Designing an antibody against Cytophaga CHU_0465

The target is CHU_0465, a UPF0102 protein from Cytophaga. The binder is an antibody Fv with a heavy chain (HC) and a light chain (LC).

Target sequence: MEHIQKGIAGEQKACAFLEQQGYKIIEKNLRIGKGEIDLIAVHNNCMCFIEVKYRKHNRYGFPEEFVTQKKLLKIQETAEAYIYTVNWQGRIRFDVVAITGEELPVHLMDVTL

Starting design: VH: EVQLEQSGAELMKPGASVKISCKATGYTYTDFYLEWIKQRPGHSLEWIGEISVGKGYTYYNEKVKGKVTFTADASSNTAYMQLSSLTSEDSAVYYCARYTVPSSYWGQGTTLTVSS VL: DIELTQSPATLSVTPGDSVSLSCRASQSVEFFLHWYQQKSHESPRLLIKYATQLLSGIPSRFSGSGSGTDFTLSINSVETEDFGVYFCQQRFGTPKTFGGGTKLDIK

Predicted starting complex, target first:
Amino acid sequence: MEHIQKGIAGEQKACAFLEQQGYKIIEKNLRIGKGEIDLIAVHNNCMCFIEVKYRKHNRYGFPEEFVTQKKLLKIQETAEAYIYTVNWQGRIRFDVVAITGEELPVHLMDVTL
Amino acid sequence: EVQLEQSGAELMKPGASVKISCKATGYTYTDFYLEWIKQRPGHSLEWIGEISVGKGYTYYNEKVKGKVTFTADASSNTAYMQLSSLTSEDSAVYYCARYTVPSSYWGQGTTLTVSS
Amino acid sequence: DIELTQSPATLSVTPGDSVSLSCRASQSVEFFLHWYQQKSHESPRLLIKYATQLLSGIPSRFSGSGSGTDFTLSINSVETEDFGVYFCQQRFGTPKTFGGGTKLDIK
């Protein structure tokens, strides 16, 4: 039960966590062509493109342990299409929200640096 | 070519429960959100919430907490909304809708009448 | 909740007139404001997304403008098929909300 609920609830936990931090969730499961983005949120005039990752253990490291370079490039391509579509003029950022069991989500900001 | 087909009109008594269905056809992507919208006669549209048909994630408008429950059957691309403890204020047309970045698709609506 | 206030509630016009419908948000929704048309006994139909972007197949006499809190839907030279109710919707905050609507009636 808990493992199934954790997998199903991962996006919901990320959304709740981000909303508590003042983020506005504007898209979930965005698809443009073959590109996919888990969450898109806006906070302080910054549009954040967010990958949600479920992890088996509570271990933190460099961003590449959560999102590969190849995946980041695909997310960036899809984000560019979205930005054009909605005519976004503000700042942008690429983030990871990591979900580990029942623990608080970990928000890794600006993982393209 | 995406189509949303809803179940037929319902006439219910106060206190009962009802389940309205919305089936997506014209197959595009199987992991998508379906939204539910309420419209009482002569009133505006009210967003009830949404469900991810493929993953079962649900998000509810706080105003309907305890009134509605969303479920989905991914194998049939069908979403369900159950309304419980019906009152006359639940009498409305209920729409399901699929929002996409380039467009929006709406079901034909399901009329619910709650009368004693 | 982000409240959307539409004005006027009703607008009576003759075909050929040009009209503007207002939608005001209680707080900024950036460009995440969409316009729908609903004809009698029909489901709503999306006309304009992201405040200004006309959907494919919608006549060019429709246009949208605004950002933040103040938005306008304009119809140049209203045609008989344009009569109905127009709703704005914000998709920036949760819950997503609609305005109260503007009914466009034939005079």

The site spans a helix bearing Glu11, Gln12 and Glu19, a stretch from Lys24 to Gly33, and a largely hydrophobic patch that includes Val42, Met47, Val86 and Trp88. Binder residues carry HC or LC, and all others belong to the target. Numbering runs sequentially along each chain. All structures and binding effects here are computed, and would need experiments to confirm them.

1. Is isoleucine in place of LC Phe31 predicted to improve on the starting design? Yes, and it becomes the current lead. The phenylalanine only grazes Val86 and Asn87, whereas isoleucine packs against Val86 and Trp88. Neighbouring LC Phe32 trades Val86 for Val42 and Trp88. The branched side chain seems to fit this hydrophobic patch better, although HC Tyr57 loses its hydrogen bonds to the target backbone.

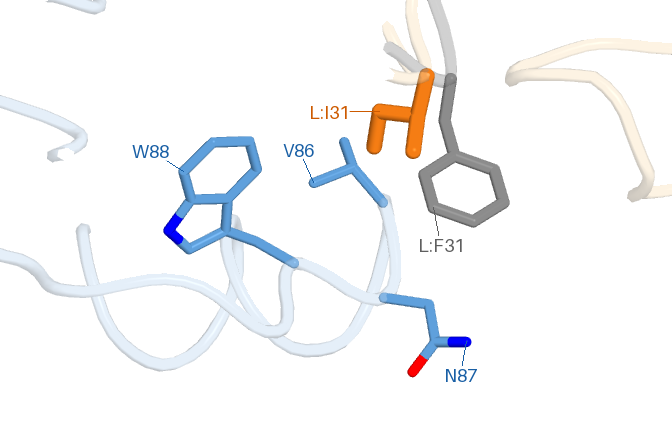
Isoleucine (orange) in place of LC Phe31 (gray), with target Val86, Asn87 and Trp88 (blue). Dashes in these pictures mark polar contacts in a single prediction; only those that persist from model to model count as bonds in the text.

2. With alanine in place of HC Gly56, leucine in place of HC Thr58 and arginine in place of HC Tyr59, does the binder retain less predicted affinity? No, about the same, so the lead stands. HC Arg59 swaps the tyrosine's Glu11 hydrogen bond and packing for a salt bridge to Glu19, perhaps an even trade. Leucine keeps the backbone hydrogen bond to Gln12, and alanine makes only glancing contact.

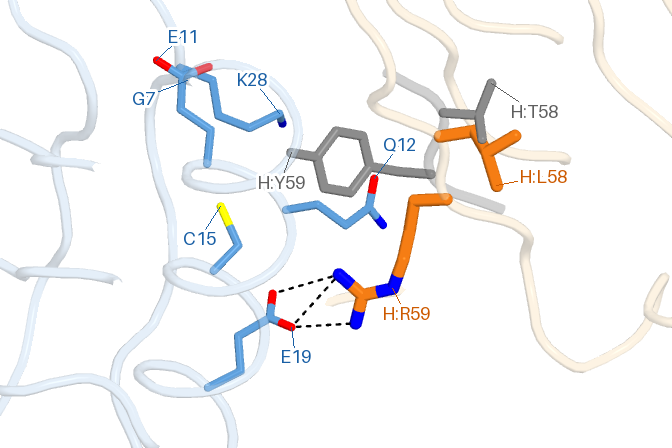
Arginine in place of HC Tyr59 and leucine in place of HC Thr58, with target Glu11, Gln12 and Glu19.

3. True or false: glutamate in place of both HC Tyr33 and HC Gly56, with threonine in place of HC Lys55, would boost predicted affinity? False; it falls sharply. The tyrosine's hydrogen bond to Glu11 and packing on Lys28 vanish. Threonine reaches Ile8, but neither glutamate finds a steady partner. Added negative charge may be unwelcome near Glu11.

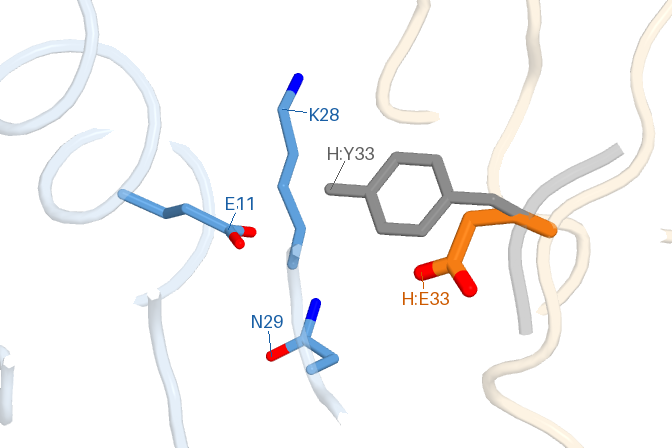
Glutamate in place of HC Tyr33, with target Glu11, Lys28 and Asn29.

4. Is an improvement predicted from aspartate in place of HC Tyr33, serine in place of HC Gly56 and methionine in place of HC Tyr57? No, a large setback. Methionine still lies against the helix, but aspartate merely brushes Lys28 and Asn29, and serine makes no lasting contact. HC positions 33 and 59 both lose their hydrogen bonds to Glu11, a plausible source of the drop.

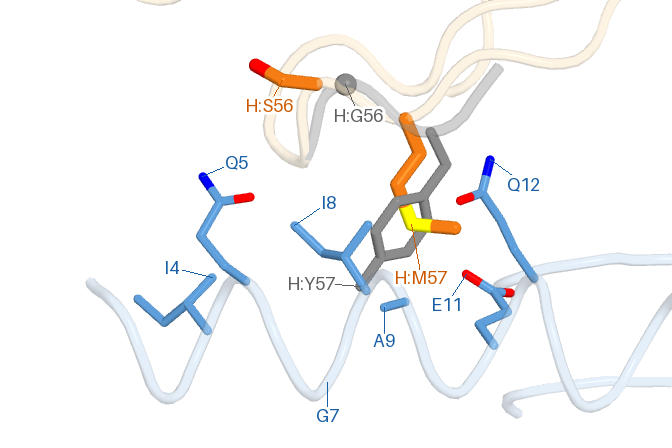
Methionine in place of HC Tyr57 and serine in place of HC Gly56, with target Ile8, Glu11 and Gln12.

5. Does modelled affinity fall with glutamate in place of HC Tyr33, serine in place of LC Phe32 and leucine in place of LC Tyr50? Yes, far less remains. The variant cannot be placed reliably on the target, so its contacts are unknown. The lost rings meet Glu11, Lys28 and the hydrophobic patch in the current lead, so both chains probably lose support.

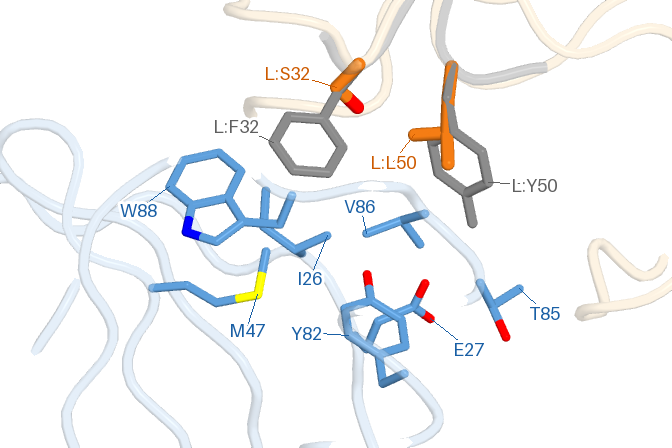
Serine in place of LC Phe32 and leucine in place of LC Tyr50, overlaid on the earlier pose with target Ile26, Val86 and Trp88.

6. True or false: threonine in place of HC Lys55, alone, would raise computed affinity? False; it goes down. Threonine packs against Ile8 where lysine has no steady partner, but HC Thr58 and HC Tyr59 lose their hydrogen bonds to Gln12 and Glu11, respectively. The new contact may come at the price of unsettling the loop.

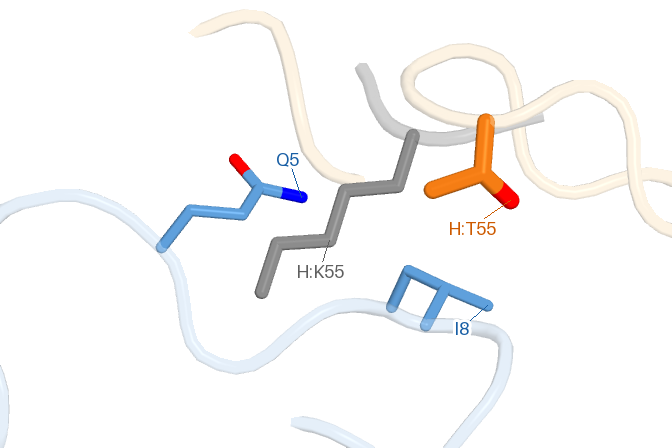
Threonine in place of HC Lys55, with target Gln5 and Ile8.

7. Are aspartate in place of HC Pro102, serine in place of LC Thr94 and arginine in place of LC Lys96 predicted to improve binding? Yes, and all three carry forward. Arginine, though still near the like charge of Lys28, hydrogen-bonds to the backbone of Ile25 and Ile26. Aspartate skims Thr85, whose backbone gains a hydrogen bond from LC Gln53, while serine gives up the threonine's bond to Glu19. Arginine's broad donor group suits backbone carbonyls, but its share of the gain is not isolated.

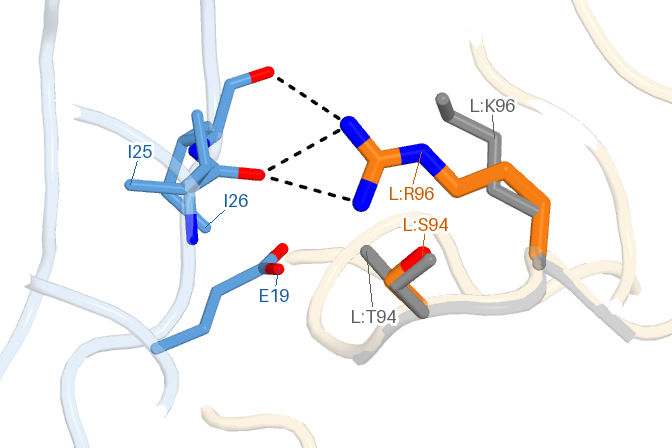
Arginine in place of LC Lys96 and serine in place of LC Thr94, with target Glu19, Ile25 and Ile26.

8. Is less affinity expected with tyrosine in place of HC Gly56, tryptophan in place of HC Tyr57 and valine in place of LC Phe92? Yes, much less. Valine keeps Lys24 and Ile26 but no longer reaches Val42. Tryptophan exchanges Glu11 for Ile8 and Lys28, and the new tyrosine hardly meets Ile8. Lost LC packing or extra bulk in the HC loop could be responsible.

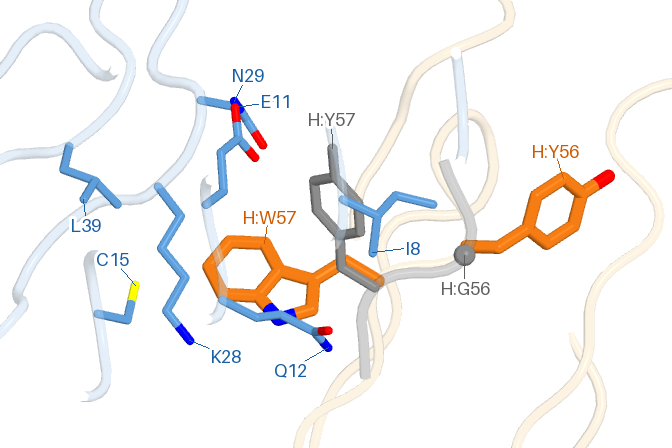
Tryptophan in place of HC Tyr57 and tyrosine in place of HC Gly56, with target Ile8, Gln12 and Lys28.

9. True or false: aspartate in place of both HC Ser103 and LC Glu30, with valine in place of LC Leu55, would boost predicted affinity? True, it rises, and this becomes the current lead. LC Asp30 rests against Trp88 as the glutamate does, and the other two positions have no steady target contact before or after. The contacts do not explain the gain.

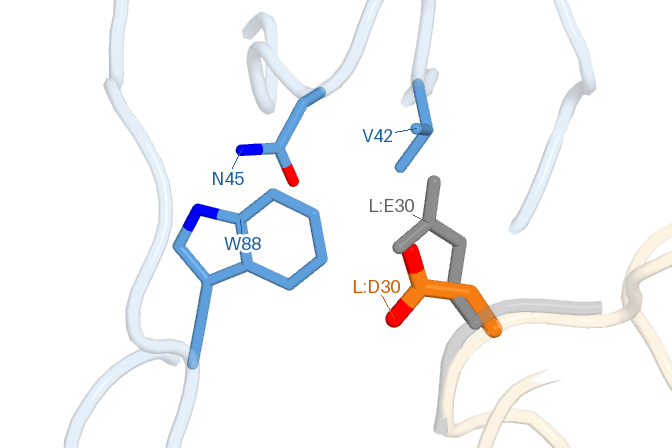
Aspartate in place of LC Glu30, with target Val42, Asn45 and Trp88.

10. Is proline in place of LC Arg96 a predicted improvement? No, it is far worse, with no dependable binding pose. Proline cannot donate the hydrogen bonds that arginine makes to the Ile25 and Ile26 backbone, and it may also distort the loop.

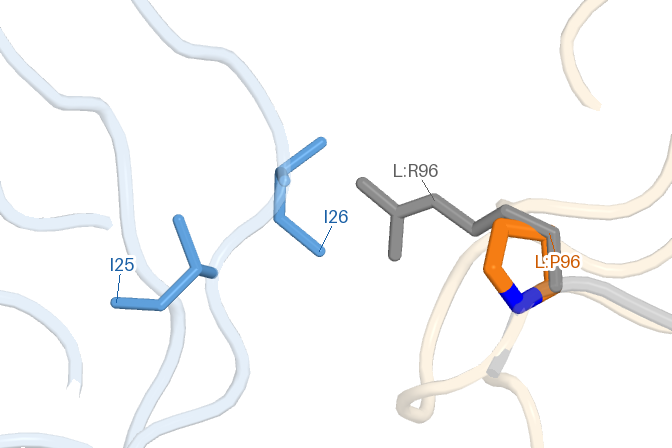
Proline in place of LC Arg96, overlaid on the earlier pose with target Ile25 and Ile26.

11. Does leucine in place of HC Tyr57 leave less predicted affinity? No, about as much, and the lead is unchanged. Leucine loses the hydrogen bond to the Gly7 backbone but still covers Ile8, Glu11 and Gln12. Packing appears to matter more here than the hydroxyl.

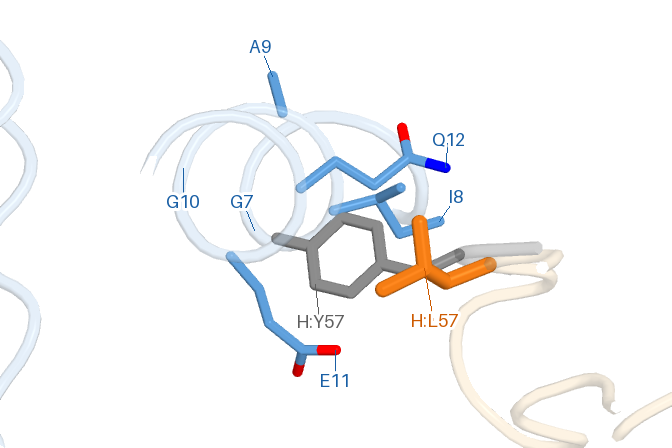
Leucine in place of HC Tyr57, with target Gly7, Ile8, Glu11 and Gln12.

12. True or false: arginine in place of HC Lys55, isoleucine in place of HC Val101 and lysine in place of LC Tyr50 would strengthen modelled binding? False; it weakens greatly, and no trustworthy pose emerges. In the current lead, LC Tyr50 hydrogen-bonds to Glu27 and touches Val86, while HC Val101 sits against Tyr82 and Thr85. Disturbing either fit could be costly, but the cause is unresolved.

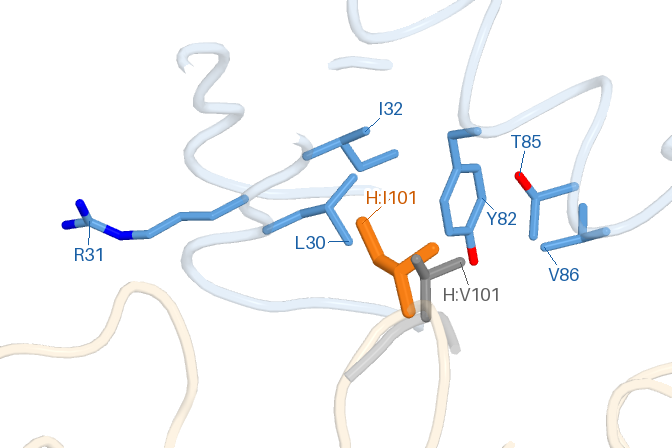
Isoleucine in place of HC Val101, overlaid on the earlier pose with target Leu30, Tyr82 and Thr85.

13. Is arginine in place of HC Tyr33 expected to improve binding? No, it is a large step backward, and the pose becomes uncertain. Tyrosine hydrogen-bonds to Glu11 while lying against Lys28 and Asn29. Arginine could in principle pair with Glu11, but would bring positive charge near Lys28. This single substitution suggests that the spot suits a neutral, polar ring.

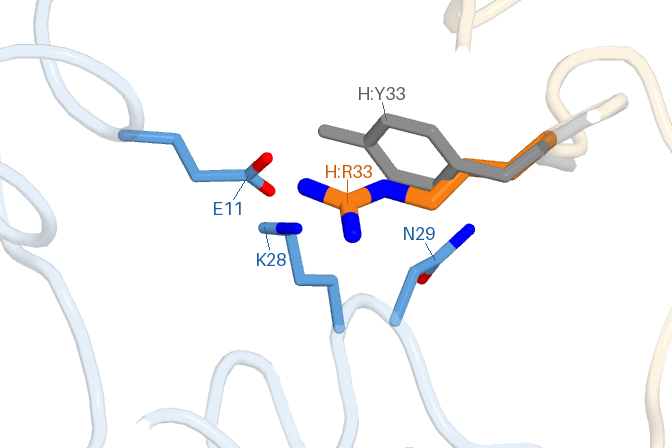
Arginine in place of HC Tyr33, overlaid on the earlier pose with target Glu11, Lys28 and Asn29.

14. Does the binder retain less computed affinity with only arginine in place of HC Tyr59? No, roughly the same, so tyrosine stays. A salt bridge to Glu19 replaces the Glu11 hydrogen bond and the packing on Gln12, Cys15 and Lys28. As in step 2, the exchange seems to balance, even with Lys28's like charge nearby.

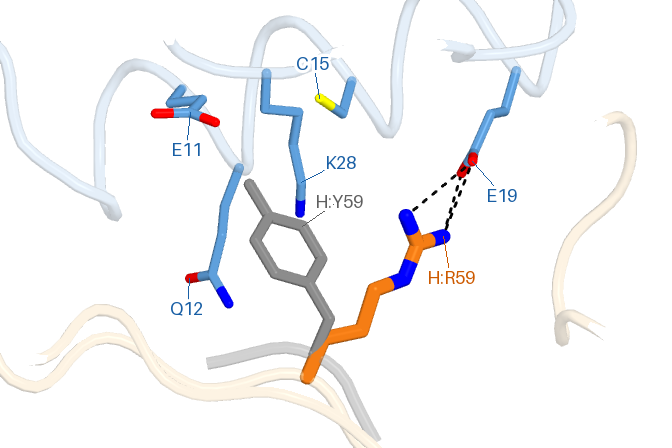
Arginine in place of HC Tyr59, with target Glu11, Glu19 and Lys28.

15. True or false: phenylalanine in place of HC Tyr29, asparagine in place of HC Asp31 and methionine in place of HC Leu34 would lift predicted affinity? False; it drops. Phenylalanine loses the tyrosine's packing on Arg31 and hydrogen bond to the Gly33 backbone. Asparagine gains hydrogen bonds to Asn29 and Arg31, apparently without compensating. HC position 34 stays out of steady contact, though an indirect effect is possible.

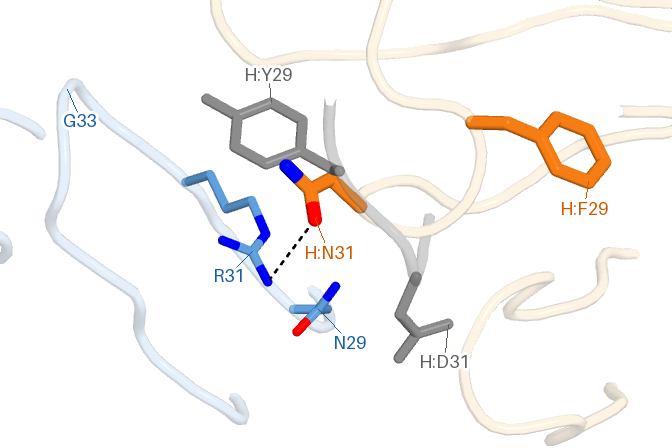
Asparagine in place of HC Asp31 and phenylalanine in place of HC Tyr29, with target Asn29, Arg31 and Gly33.

16. Are leucine in place of HC Phe32, phenylalanine in place of HC Tyr33 and glutamine in place of LC Arg91 predicted to help? No, they do far worse. The binder shifts, none of the new residues holds a steady contact, and HC Tyr29, HC Tyr57 and HC Tyr59 lose interactions too. Removing the hydroxyl that bonds to Glu11 may contribute, though the other substitutions could alter loop support.

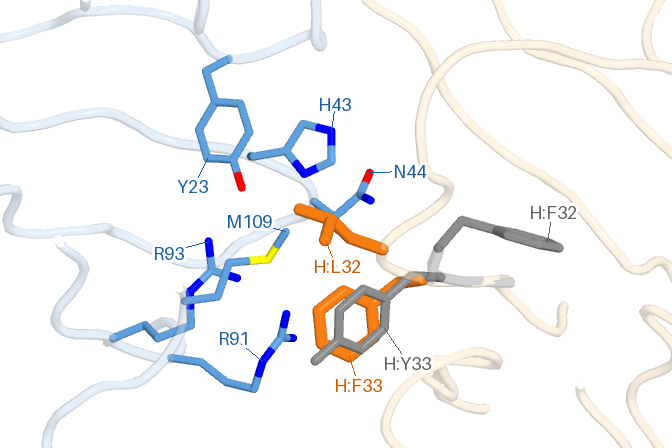
Phenylalanine in place of HC Tyr33 and leucine in place of HC Phe32, with the old binder overlaid on the new pose and target Tyr23, His43 and Arg93 drawn.

17. Does tyrosine in place of LC Phe92 reduce predicted affinity? No, it stays about level, and phenylalanine is kept. The ring still meets Lys24 and Val42 but loses Ile26, and the added hydroxyl shows no new hydrogen bond to the target.

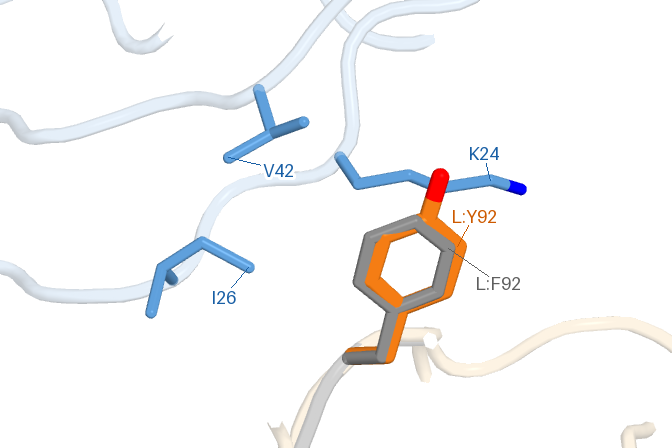
Tyrosine in place of LC Phe92, with target Lys24, Ile26 and Val42.

The best design overall is the lead from step 9, which combines the substitutions of steps 1, 7 and 9. It is predicted to bind far better than the start, with a confidently modelled interface.

Final design: VH: EVQLEQSGAELMKPGASVKISCKATGYTYTDFYLEWIKQRPGHSLEWIGEISVGKGYTYYNEKVKGKVTFTADASSNTAYMQLSSLTSEDSAVYYCARYTVDDSYWGQGTTLTVSS VL: DIELTQSPATLSVTPGDSVSLSCRASQSVDIFLHWYQQKSHESPRLLIKYATQLVSGIPSRFSGSGSGTDFTLSINSVETEDFGVYFCQQRFGSPRTFGGGTKLDIK

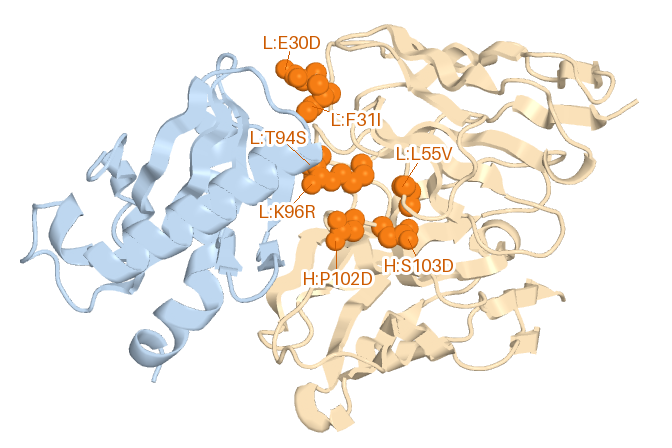
The final complex, with the target pale blue, the binder pale orange and side chains that differ from the start as orange spheres.

On the polar side of this site, the predictions favor tyrosine at HC 33, between Glu11 and Lys28, alongside the salt bridge from HC Glu50 to Lys28. Every variant replacing that tyrosine fares far worse. HC 57 accepts tyrosine or leucine against the helix, and HC 59 accepts tyrosine for Glu11 or arginine for Glu19.

Across the hydrophobic patch and adjoining strand, they favor isoleucine at LC 31, an aromatic ring at LC 92 and a hydrogen-bond donor such as arginine at LC 96. HC Tyr29, HC Val101, LC Phe32 and LC Tyr50 also look worth keeping, though each is changed only in combination. The predictions argue against either charge at HC 33, threonine at HC 55, proline at LC 96, and stripping several interface rings at once.